A nanobody against a LytTR-family DNA-binding domain, edit by edit

The target is the LytTR family transcriptional regulator DNA-binding domain-containing protein from Limosilactobacillus, and the binder is a nanobody; residues are numbered sequentially along each chain.

Target sequence: MNVNFSNILYISTTKFPHKLKIVTSNGQGEFSGDIKTIEQNYPLFFKASQSSLINLQNVETINTKKRLIKFSNNDYLKYSRSRSKELNNLYKSSQ

Starting binder sequence: EVQLLESGGGLVQPGGSLRLSCAASGRTSGIFIMAWFRQAPGKERELVSEISDDGITNYADSVKGRFTISRDNSKNTLYLQMNSLKPEDTAVYYCNALELSDDKLSEYWGQGTLVTVSS

This is the structural model for those sequences.
Amino acid sequence: MNVNFSNILYISTTKFPHKLKIVTSNGQGEFSGDIKTIEQNYPLFFKASQSSLINLQNVETINTKKRLIKFSNNDYLKYSRSRSKELNNLYKSSQ
Amino acid sequence: EVQLLESGGGLVQPGGSLRLSCAASGRTSGIFIMAWFRQAPGKERELVSEISDDGITNYADSVKGRFTISRDNSKNTLYLQMNSLKPEDTAVYYCNALELSDDKLSEYWGQGTLVTVSS
């Protein structure tokens, strides 16, 4: 399986400290890391909350009332209230 | 496993230009972001620019308009064109690659190449 940036949906925390989940259009994996470090080093990802980074290319819909992001694989992530304005502005620009 | 080798650093006068190269070798098919970082003496390493495998770029504010990142996927080579160089650009420049393979995300770093901009 070839991996490219457009196939990556999101990175999120797990129940284990310093263990992150990466979800792609074709599957998912786990790796050691922290959201803050990845955000700092790779700002091509958008920080949706303290627990998640997303690829804006793969946002299917946003429900602003519930603060939910839907991805093409039918997964949902909740985004933080403090991120609402920036997320909605960037999503509207990409439409 | 991925190996990264930088080249193109050197000594240049303010206002000058340099082009950095980074050749990636080994298992490169899972690389989806490549980046340039730099570290000046006594400072933390900072992101200079990044590029995705499909060409999406990002630049630090301090280098926008002066530096251009590019990638040749057929050669697995990353470039940084640095124009209008300033003394504050003096640093060791590091190539970086982010790879996903076998459901494991891995980060690779080059050894660095020194850029000195002397006034």

The structures and binding effects described here are all computed predictions; none has been measured.

p.Ser52Asp + p.Asp54Arg in the binder: likely a far poorer binder than the incumbent, here the starting design, which stays unchanged. Both positions lie in CDR2. Ser52 rests against the target's Phe5, while Asp54 only grazes Phe5, Ser6 and Gln57. In the mutant, Asp52 leaves Phe5 for the target's Leu44, and Arg54 takes up Phe5 and hydrogen-bonds to Gln57. Ile33 of the binder also lets go of Phe5. A negative charge beside apolar Leu44 may be part of the cost, but the two edits cannot be separated.

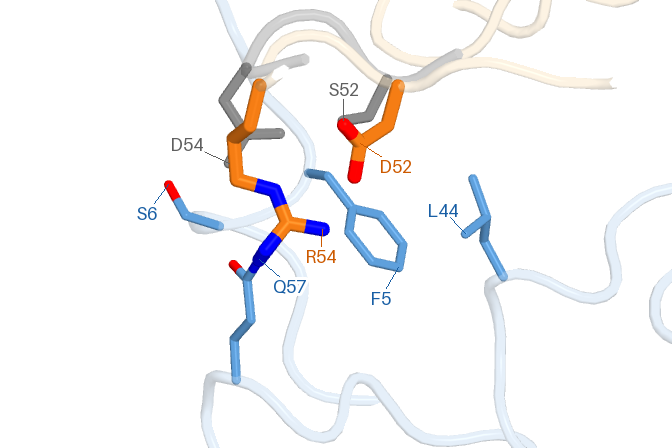
p.Ser52Asp + p.Asp54Arg near the target's Phe5, Ser6, Leu44 and Gln57, with the old side chains in gray, the new ones in orange and the target's residues in blue. Throughout, dashed lines are the polar contacts of just the one model drawn; the description keeps to bonds found in a majority of the models.

p.Ile31Asp + p.Leu105Ile is likely a large setback, and neither edit is kept. Ile31, in CDR1, has no lasting partner on the target; Leu105, in CDR3, lies against the target's Phe31. The mutant's placement on the target is too uncertain for its new contacts to be read. Of the two, Asp31 is the greater chemical change, trading an apolar side chain for a negative charge, so it is the likelier culprit, though only by inference.

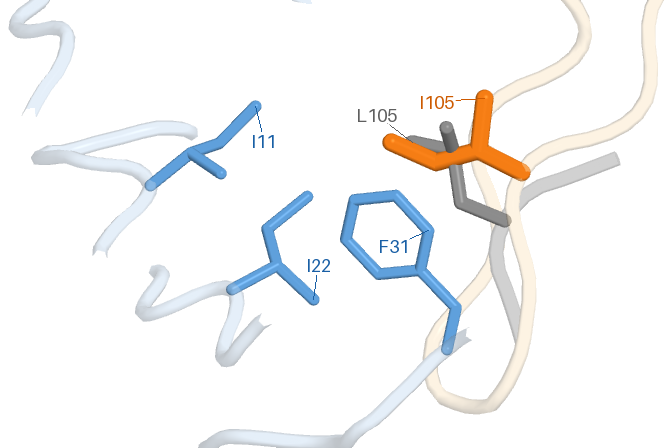
p.Leu105Ile near the target's Ile11, Ile22 and Phe31.

Computed p.Ser52His + p.Leu105Val vs. the incumbent: strongly negative for predicted binding, so the starting design remains. Ser52 begins against the target's Phe5 and Leu105 against its Phe31. No dependable arrangement emerges for either replacement. Histidine is much bulkier than serine, which may be hard to fit beside Phe5, whereas valine merely shortens an apolar side chain. The pair does not show which edit matters.

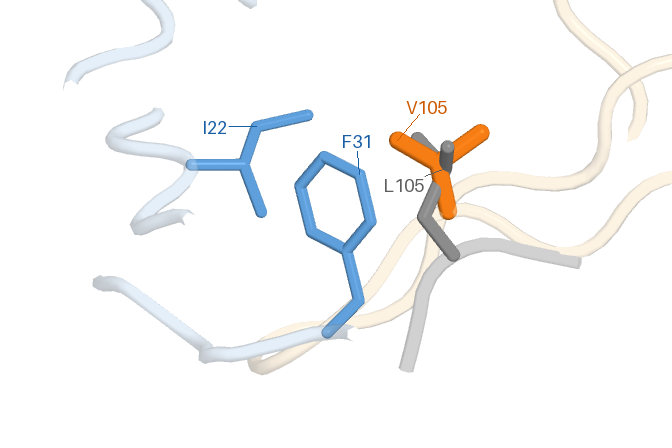
p.Leu105Val, laid onto the earlier design's pose, near the target's Ile22 and Phe31.

With p.Asn58Arg + p.Leu105Phe introduced, the predicted affinity of the binder for the target falls sharply, and both edits are dropped. Asn58, in CDR2, sits against the target's Leu44, and Leu105 again covers Phe31. The mutant's contacts cannot be placed with confidence. Arginine brings length and a positive charge to an apolar neighbor, and phenylalanine adds bulk at position 105; either could contribute.

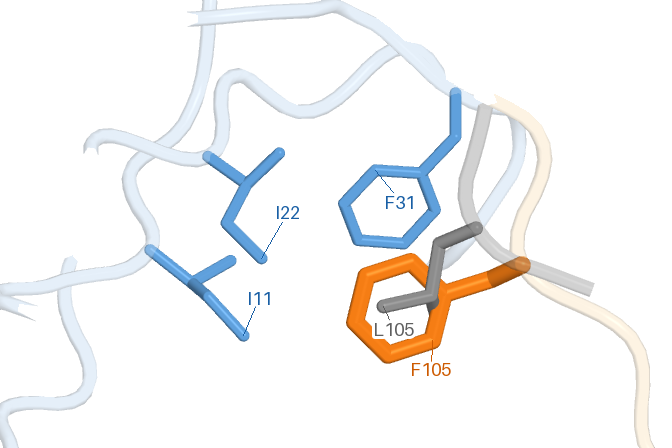
p.Leu105Phe near the target's Ile11, Ile22 and Phe31.

p.Ser52Phe + p.Asp54His in the binder: likely a far poorer binder than the incumbent, which is still the starting design. Before the edits, Ser52 touches the target's Phe5 and Asp54 skims Phe5, Ser6 and Gln57. Afterward, the modelled interface is too unsettled to describe. An aromatic ring at position 52 might be expected to enjoy Phe5, but it is far larger than serine, and lack of room is a reasonable suspicion.

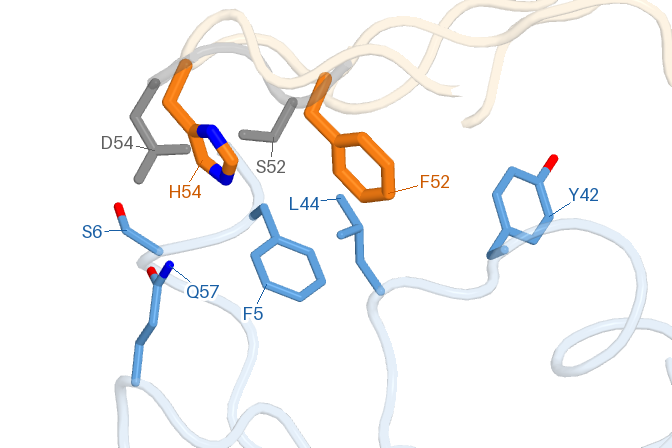
p.Ser52Phe + p.Asp54His near the target's Phe5, Ser6, Tyr42, Leu44 and Gln57.

p.Leu98Ile is likely a large setback, and Leu98 is retained. This CDR3 residue lies against the target's Tyr42, and so does its replacement. Leucine and isoleucine are equally apolar and equal in size, differing only in where the side chain branches. The contacts therefore do not explain the result; a sensitivity to side-chain shape is possible, but no more than that.

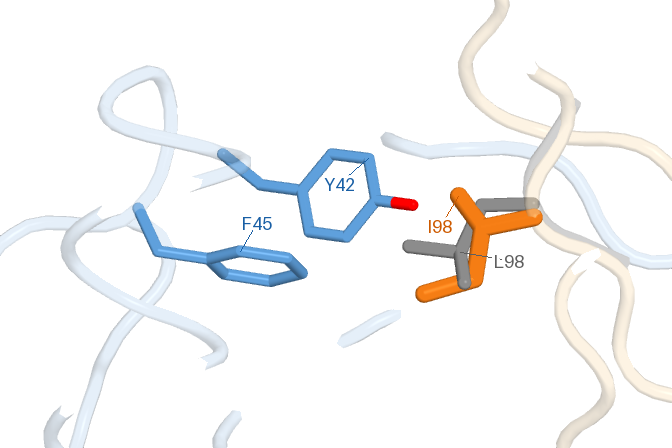
p.Leu98Ile near the target's Tyr42 and Phe45.

Computed p.Ile31Lys + p.Ile51Val vs. the incumbent: strongly negative for predicted binding, and neither edit goes forward. Lys31 gains contact with the target's Val3 and Asn4, where Ile31 had no steady partner. Val51, in CDR2, brushes Leu44 just as Ile51 did. Elsewhere, Leu100 gains Phe5 and a backbone-to-backbone hydrogen bond with Val3, and Ile33 gains Phe45, but Phe32 of the binder loses Phe5, Ile8 and Phe45. That loss of apolar contact may outweigh the gains.

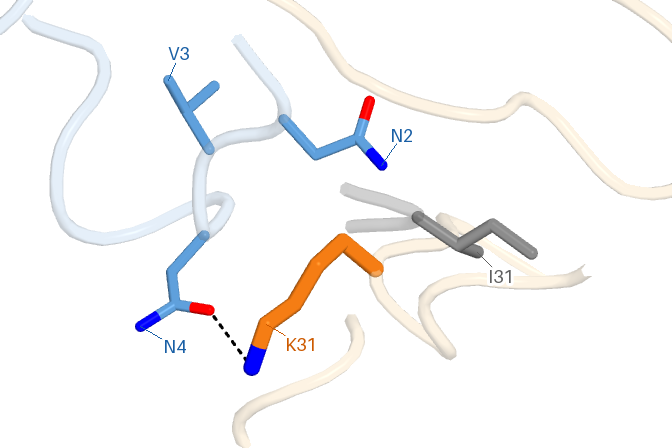
p.Ile31Lys near the target's Asn2, Val3 and Asn4.

With p.Ser52Gly + p.Leu100Val introduced, the predicted affinity of the binder for the target falls sharply, leaving the starting design in place. Ser52 contacts the target's Phe5; Leu100, in CDR3, contacts Val3 and Ile22. Neither new residue has a reliable modelled position. Glycine has no side chain to offer Phe5, a plausible loss, while valine keeps position 100 apolar but smaller. The shares of the two edits remain unknown.

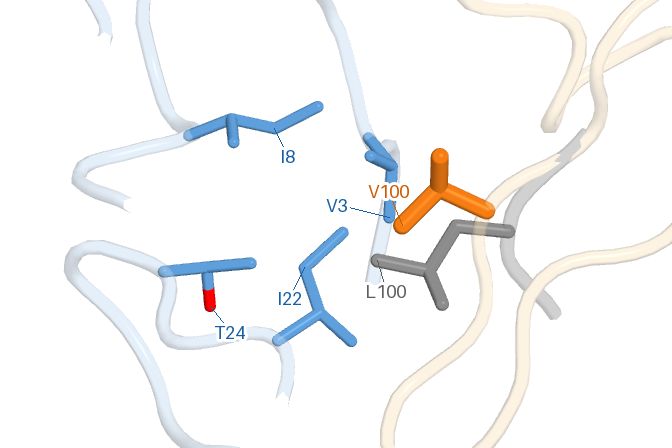
p.Leu100Val, laid onto the earlier design's pose, near the target's Val3, Ile8, Ile22 and Thr24.

p.Glu50Leu + p.Asp54Asn in the binder: likely a better binder than the incumbent, and both edits are carried forward. In CDR2, Glu50 contacts the target's Tyr42, Pro43 and Leu44 and hydrogen-bonds to the backbone of Leu44. Leu50 gives up that bond and Pro43 but keeps Tyr42 and Leu44. Asn54 grazes the same Phe5, Ser6 and Gln57 as Asp54. Phe37 gains Tyr42, and Asp103 gains a backbone-to-backbone hydrogen bond with Glu30, while Phe32 loses Phe45 and Glu107 no longer packs against Tyr42. An apolar side chain probably suits Leu44 better than a charged one, though the credit belongs to the pair.

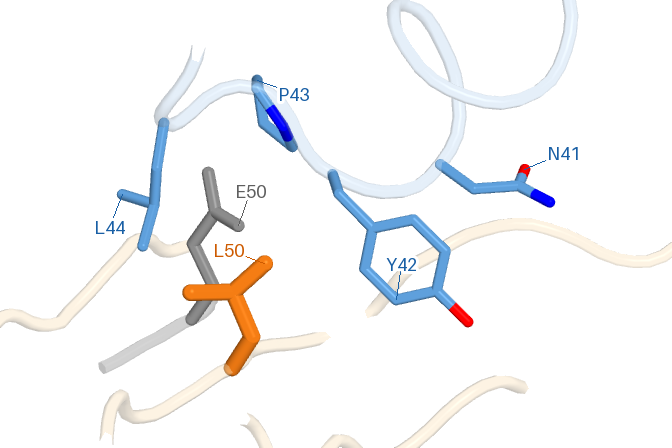
p.Glu50Leu near the target's Asn41, Tyr42, Pro43 and Leu44.

p.Ser29Leu is likely a setback, and the incumbent, with Leu50 and Asn54, stands. Ser29, in CDR1, lightly touches the target's Asn2 and Val3. Leu29 finds no steady contact at all. A larger apolar side chain without a partner on the target offers little, which may be why the small polar serine is preferred.

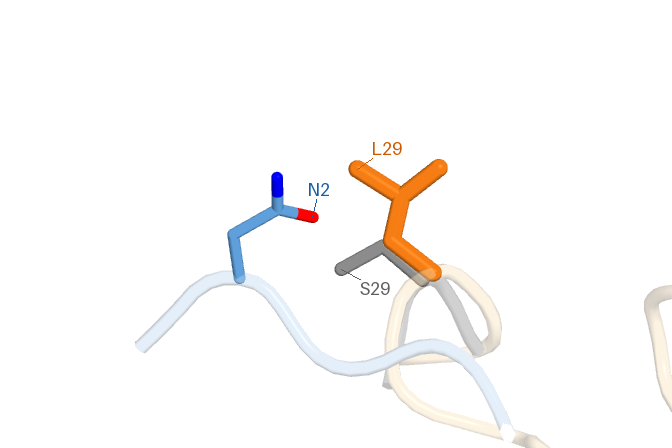
p.Ser29Leu near the target's Asn2.

Computed p.Asn54Glu + p.Leu98Ile vs. the incumbent: strongly negative for predicted binding, so Asn54 and Leu98 stay. Glu54 makes more contact than Asn54 did, reaching the target's Asn4 and Ser6 and hydrogen-bonding to Ser6. Ile98 still meets Tyr42, but the backbone bond between Asp103 and the target's Glu30 disappears. The same change at position 98 was also predicted to be very costly on its own, so it may account for much of the loss here; Glu54 cannot be judged separately.

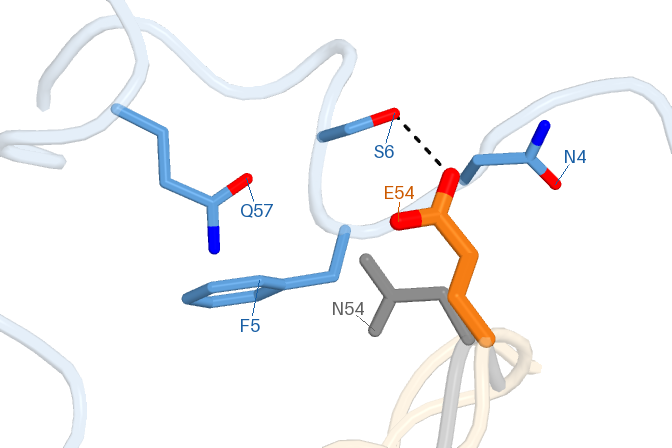
p.Asn54Glu near the target's Asn4, Phe5, Ser6 and Gln57.

With p.Leu98Met + p.Leu105Gln introduced, the predicted affinity of the binder for the target falls sharply, and neither edit is adopted. Leu98 lies on the target's Tyr42, and Leu105 now covers both Ile22 and Phe31. The mutant has no trustworthy set of contacts. Glutamine puts a polar group where the target presents two apolar side chains, a likely mismatch, though Met98 may also contribute.

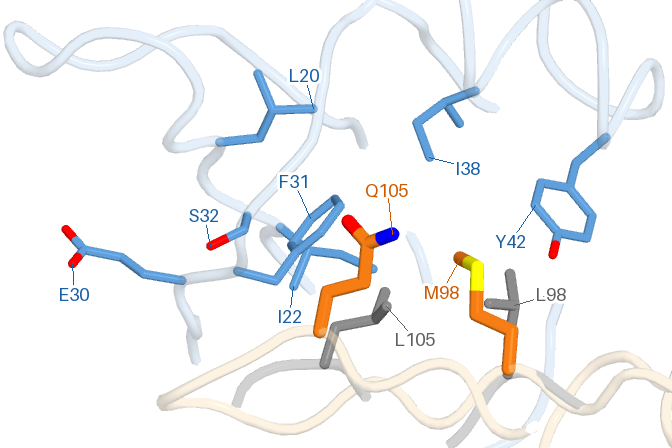
p.Leu98Met + p.Leu105Gln, laid onto the earlier design's pose, near the target's Leu20, Ile22, Glu30, Phe31, Ser32, Ile38 and Tyr42.

p.Leu50Glu + p.Asp53Tyr in the binder: likely a far poorer binder than the incumbent, which keeps Leu50 and Asp53. The first edit restores the original glutamate in place of a leucine that contacts the target's Tyr42 and Leu44. The second removes an aspartate that touches Asn4 and hydrogen-bonds to the backbone of Phe5. The mutant's own contacts are unresolved. Tyrosine is much larger and lacks aspartate's charge, so it probably cannot replace that bond, but the edits are not separated.

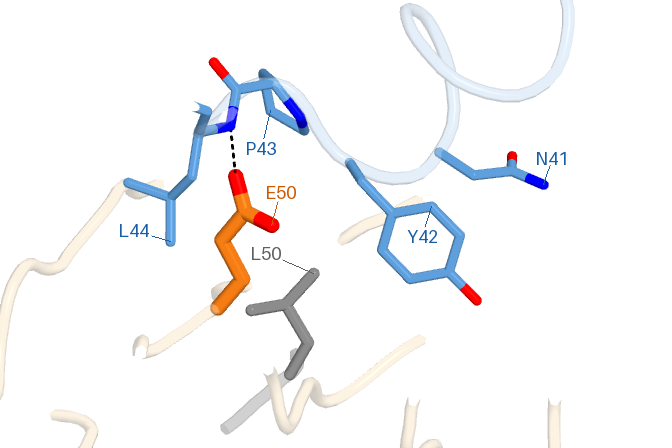
p.Leu50Glu near the target's Asn41, Tyr42, Pro43 and Leu44.

p.Asn54Leu + p.Lys104Glu is likely a large setback, and both are discarded. Leu54 settles against the target's Ser6, more firmly than Asn54 did. Lys104, in CDR3, skims the target's Gly29 and Glu30; Glu104 still skims Glu30. Phe37 of the binder loses Tyr42. Placing one glutamate near another invites repulsion, a plausible cost, but Leu54 may share the blame.

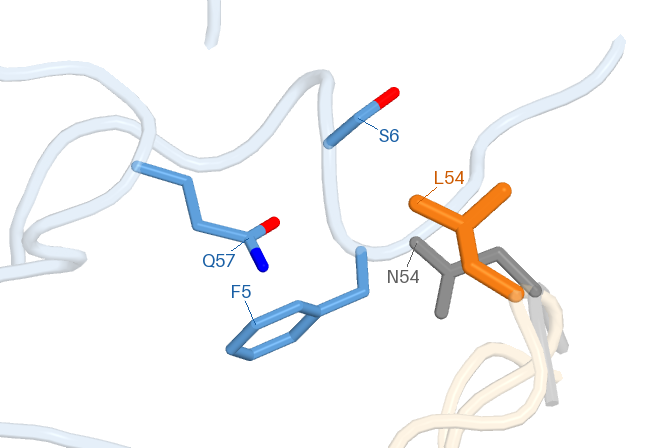
p.Asn54Leu near the target's Phe5, Ser6 and Gln57.

Computed p.Leu105Met vs. the incumbent: flat for predicted binding, and Leu105 is kept. Met105 holds on to the target's Ile22 and Phe31 and adds a backbone-to-backbone hydrogen bond with Glu30. Leucine and methionine are both apolar and of similar size, which fits an even result, although the extra bond brings no visible benefit.

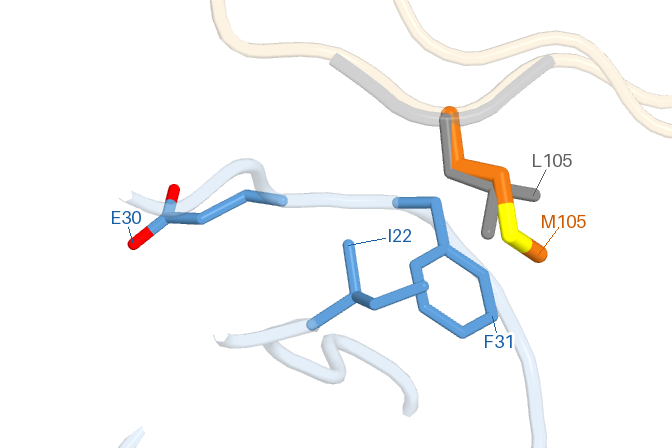
p.Leu105Met near the target's Ile22, Glu30 and Phe31.

With p.Leu105Val introduced, the predicted affinity of the binder for the target rises, and Val105 joins Leu50 and Asn54 in the incumbent. Val105 keeps Ile22 and Phe31 and makes the same backbone bond with the target's Glu30 that methionine did. Asn58 also gains Pro43. The smaller apolar side chain may simply fit better, since the contacts alone hardly distinguish it from methionine. This edit was part of an earlier losing pair, which shifts suspicion there toward His52.

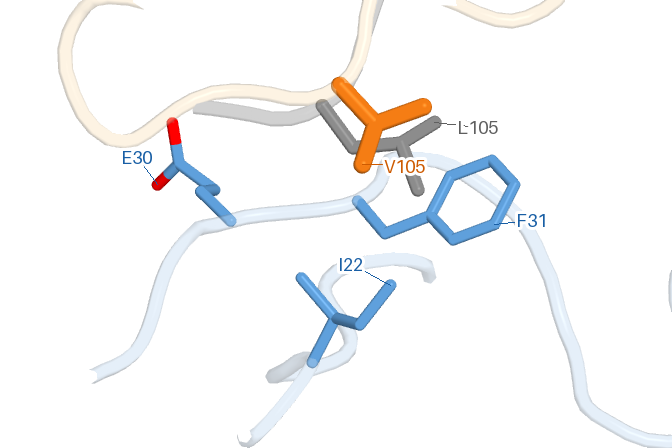
p.Leu105Val near the target's Ile22, Glu30 and Phe31.

p.Leu50Val + p.Leu100Ala in the binder: likely a better binder than the incumbent, and both edits are carried forward. Val50 trades the target's Tyr42 for Pro43 and keeps Leu44; Ala100 keeps Val3. Around them, Phe32 exchanges Phe5 for Val3, Ile33 gains Phe45, Leu47 gains Asn41, and Phe37 loses Tyr42. Smaller apolar side chains may let their neighbors settle closer to the target, but the pair shares the credit.

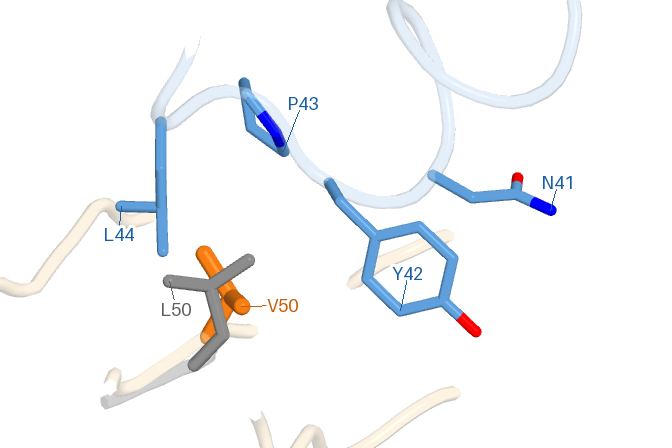
p.Leu50Val near the target's Asn41, Tyr42, Pro43 and Leu44.

p.Asp53Ile + p.Asp103Glu is likely a large setback, and both aspartates remain. Ile53 still touches the target's Asn4 but loses the hydrogen bond to the backbone of Phe5. Glu103 keeps its backbone-to-backbone bond with Glu30 but loses the side-chain bond to the backbone of Met1. Asn54 also loses Phe5, and Asn96 no longer packs against Tyr42. The loss of two side-chain hydrogen bonds is a likely reason, without showing which counts more.

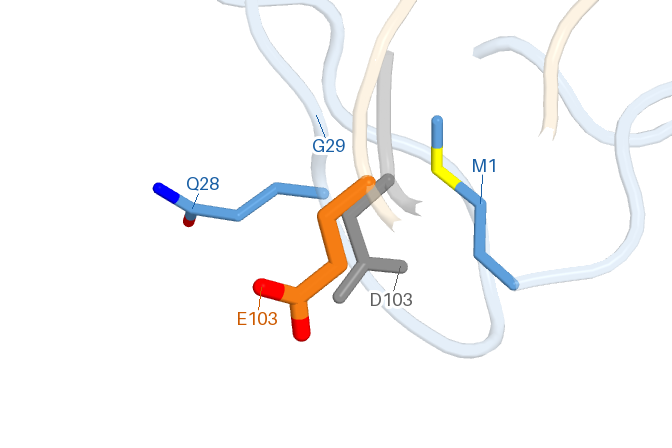
p.Asp103Glu near the target's Met1, Gln28 and Gly29.

The overall best is therefore the incumbent with Val50, Asn54, Ala100 and Val105, predicted to bind far better than the starting design.

Final binder sequence: EVQLLESGGGLVQPGGSLRLSCAASGRTSGIFIMAWFRQAPGKERELVSVISDNGITNYADSVKGRFTISRDNSKNTLYLQMNSLKPEDTAVYYCNALEASDDKVSEYWGQGTLVTVSS

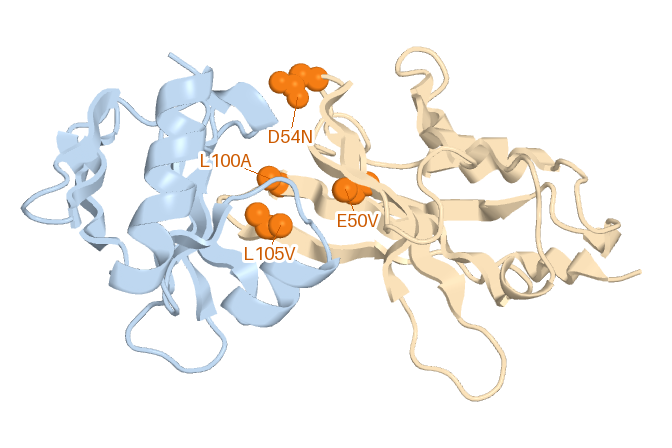
The whole final complex, with the target in pale blue, the binder in pale orange and the side chains that differ from the start shown as orange spheres.

For this target, the predictions favor a binder that meets two apolar patches with compact, apolar side chains. At position 50, facing Pro43 and Leu44, leucine and then valine advance, each alongside another edit. At position 105, facing Ile22 and Phe31, valine is the clearest lesson because it was tried alone: it beats leucine, methionine merely matches leucine, and glutamine and phenylalanine appear only in losing pairs. Alanine suffices at position 100 against Val3. Leu98, against Phe31 and Tyr42, is best left alone, since even isoleucine is predicted to be costly.

Around these patches, the predictions favor keeping certain polar residues. Asp53 bonds to the backbone of Phe5 and Asp103 to that of Met1; every mutant that alters either fares much worse, though always with a second edit. Ser52, against Phe5, is best kept small and polar: aspartate, histidine, phenylalanine and glycine all sit in losing pairs. Asn54 is the only replacement at its position to advance, and Asn58, which finally bonds to the backbone of Pro43, should not give way to arginine without good reason. Asn96 and Glu107 both hydrogen-bond to Tyr42 but were never varied, so their importance is untested.

What to avoid is a charge at position 31, a large apolar side chain at position 29 and, more tentatively, a negative charge at position 104 near Glu30. Added contacts are no guarantee either: Arg54, Lys31 and Glu54 all gain them in mutants predicted to bind much less well.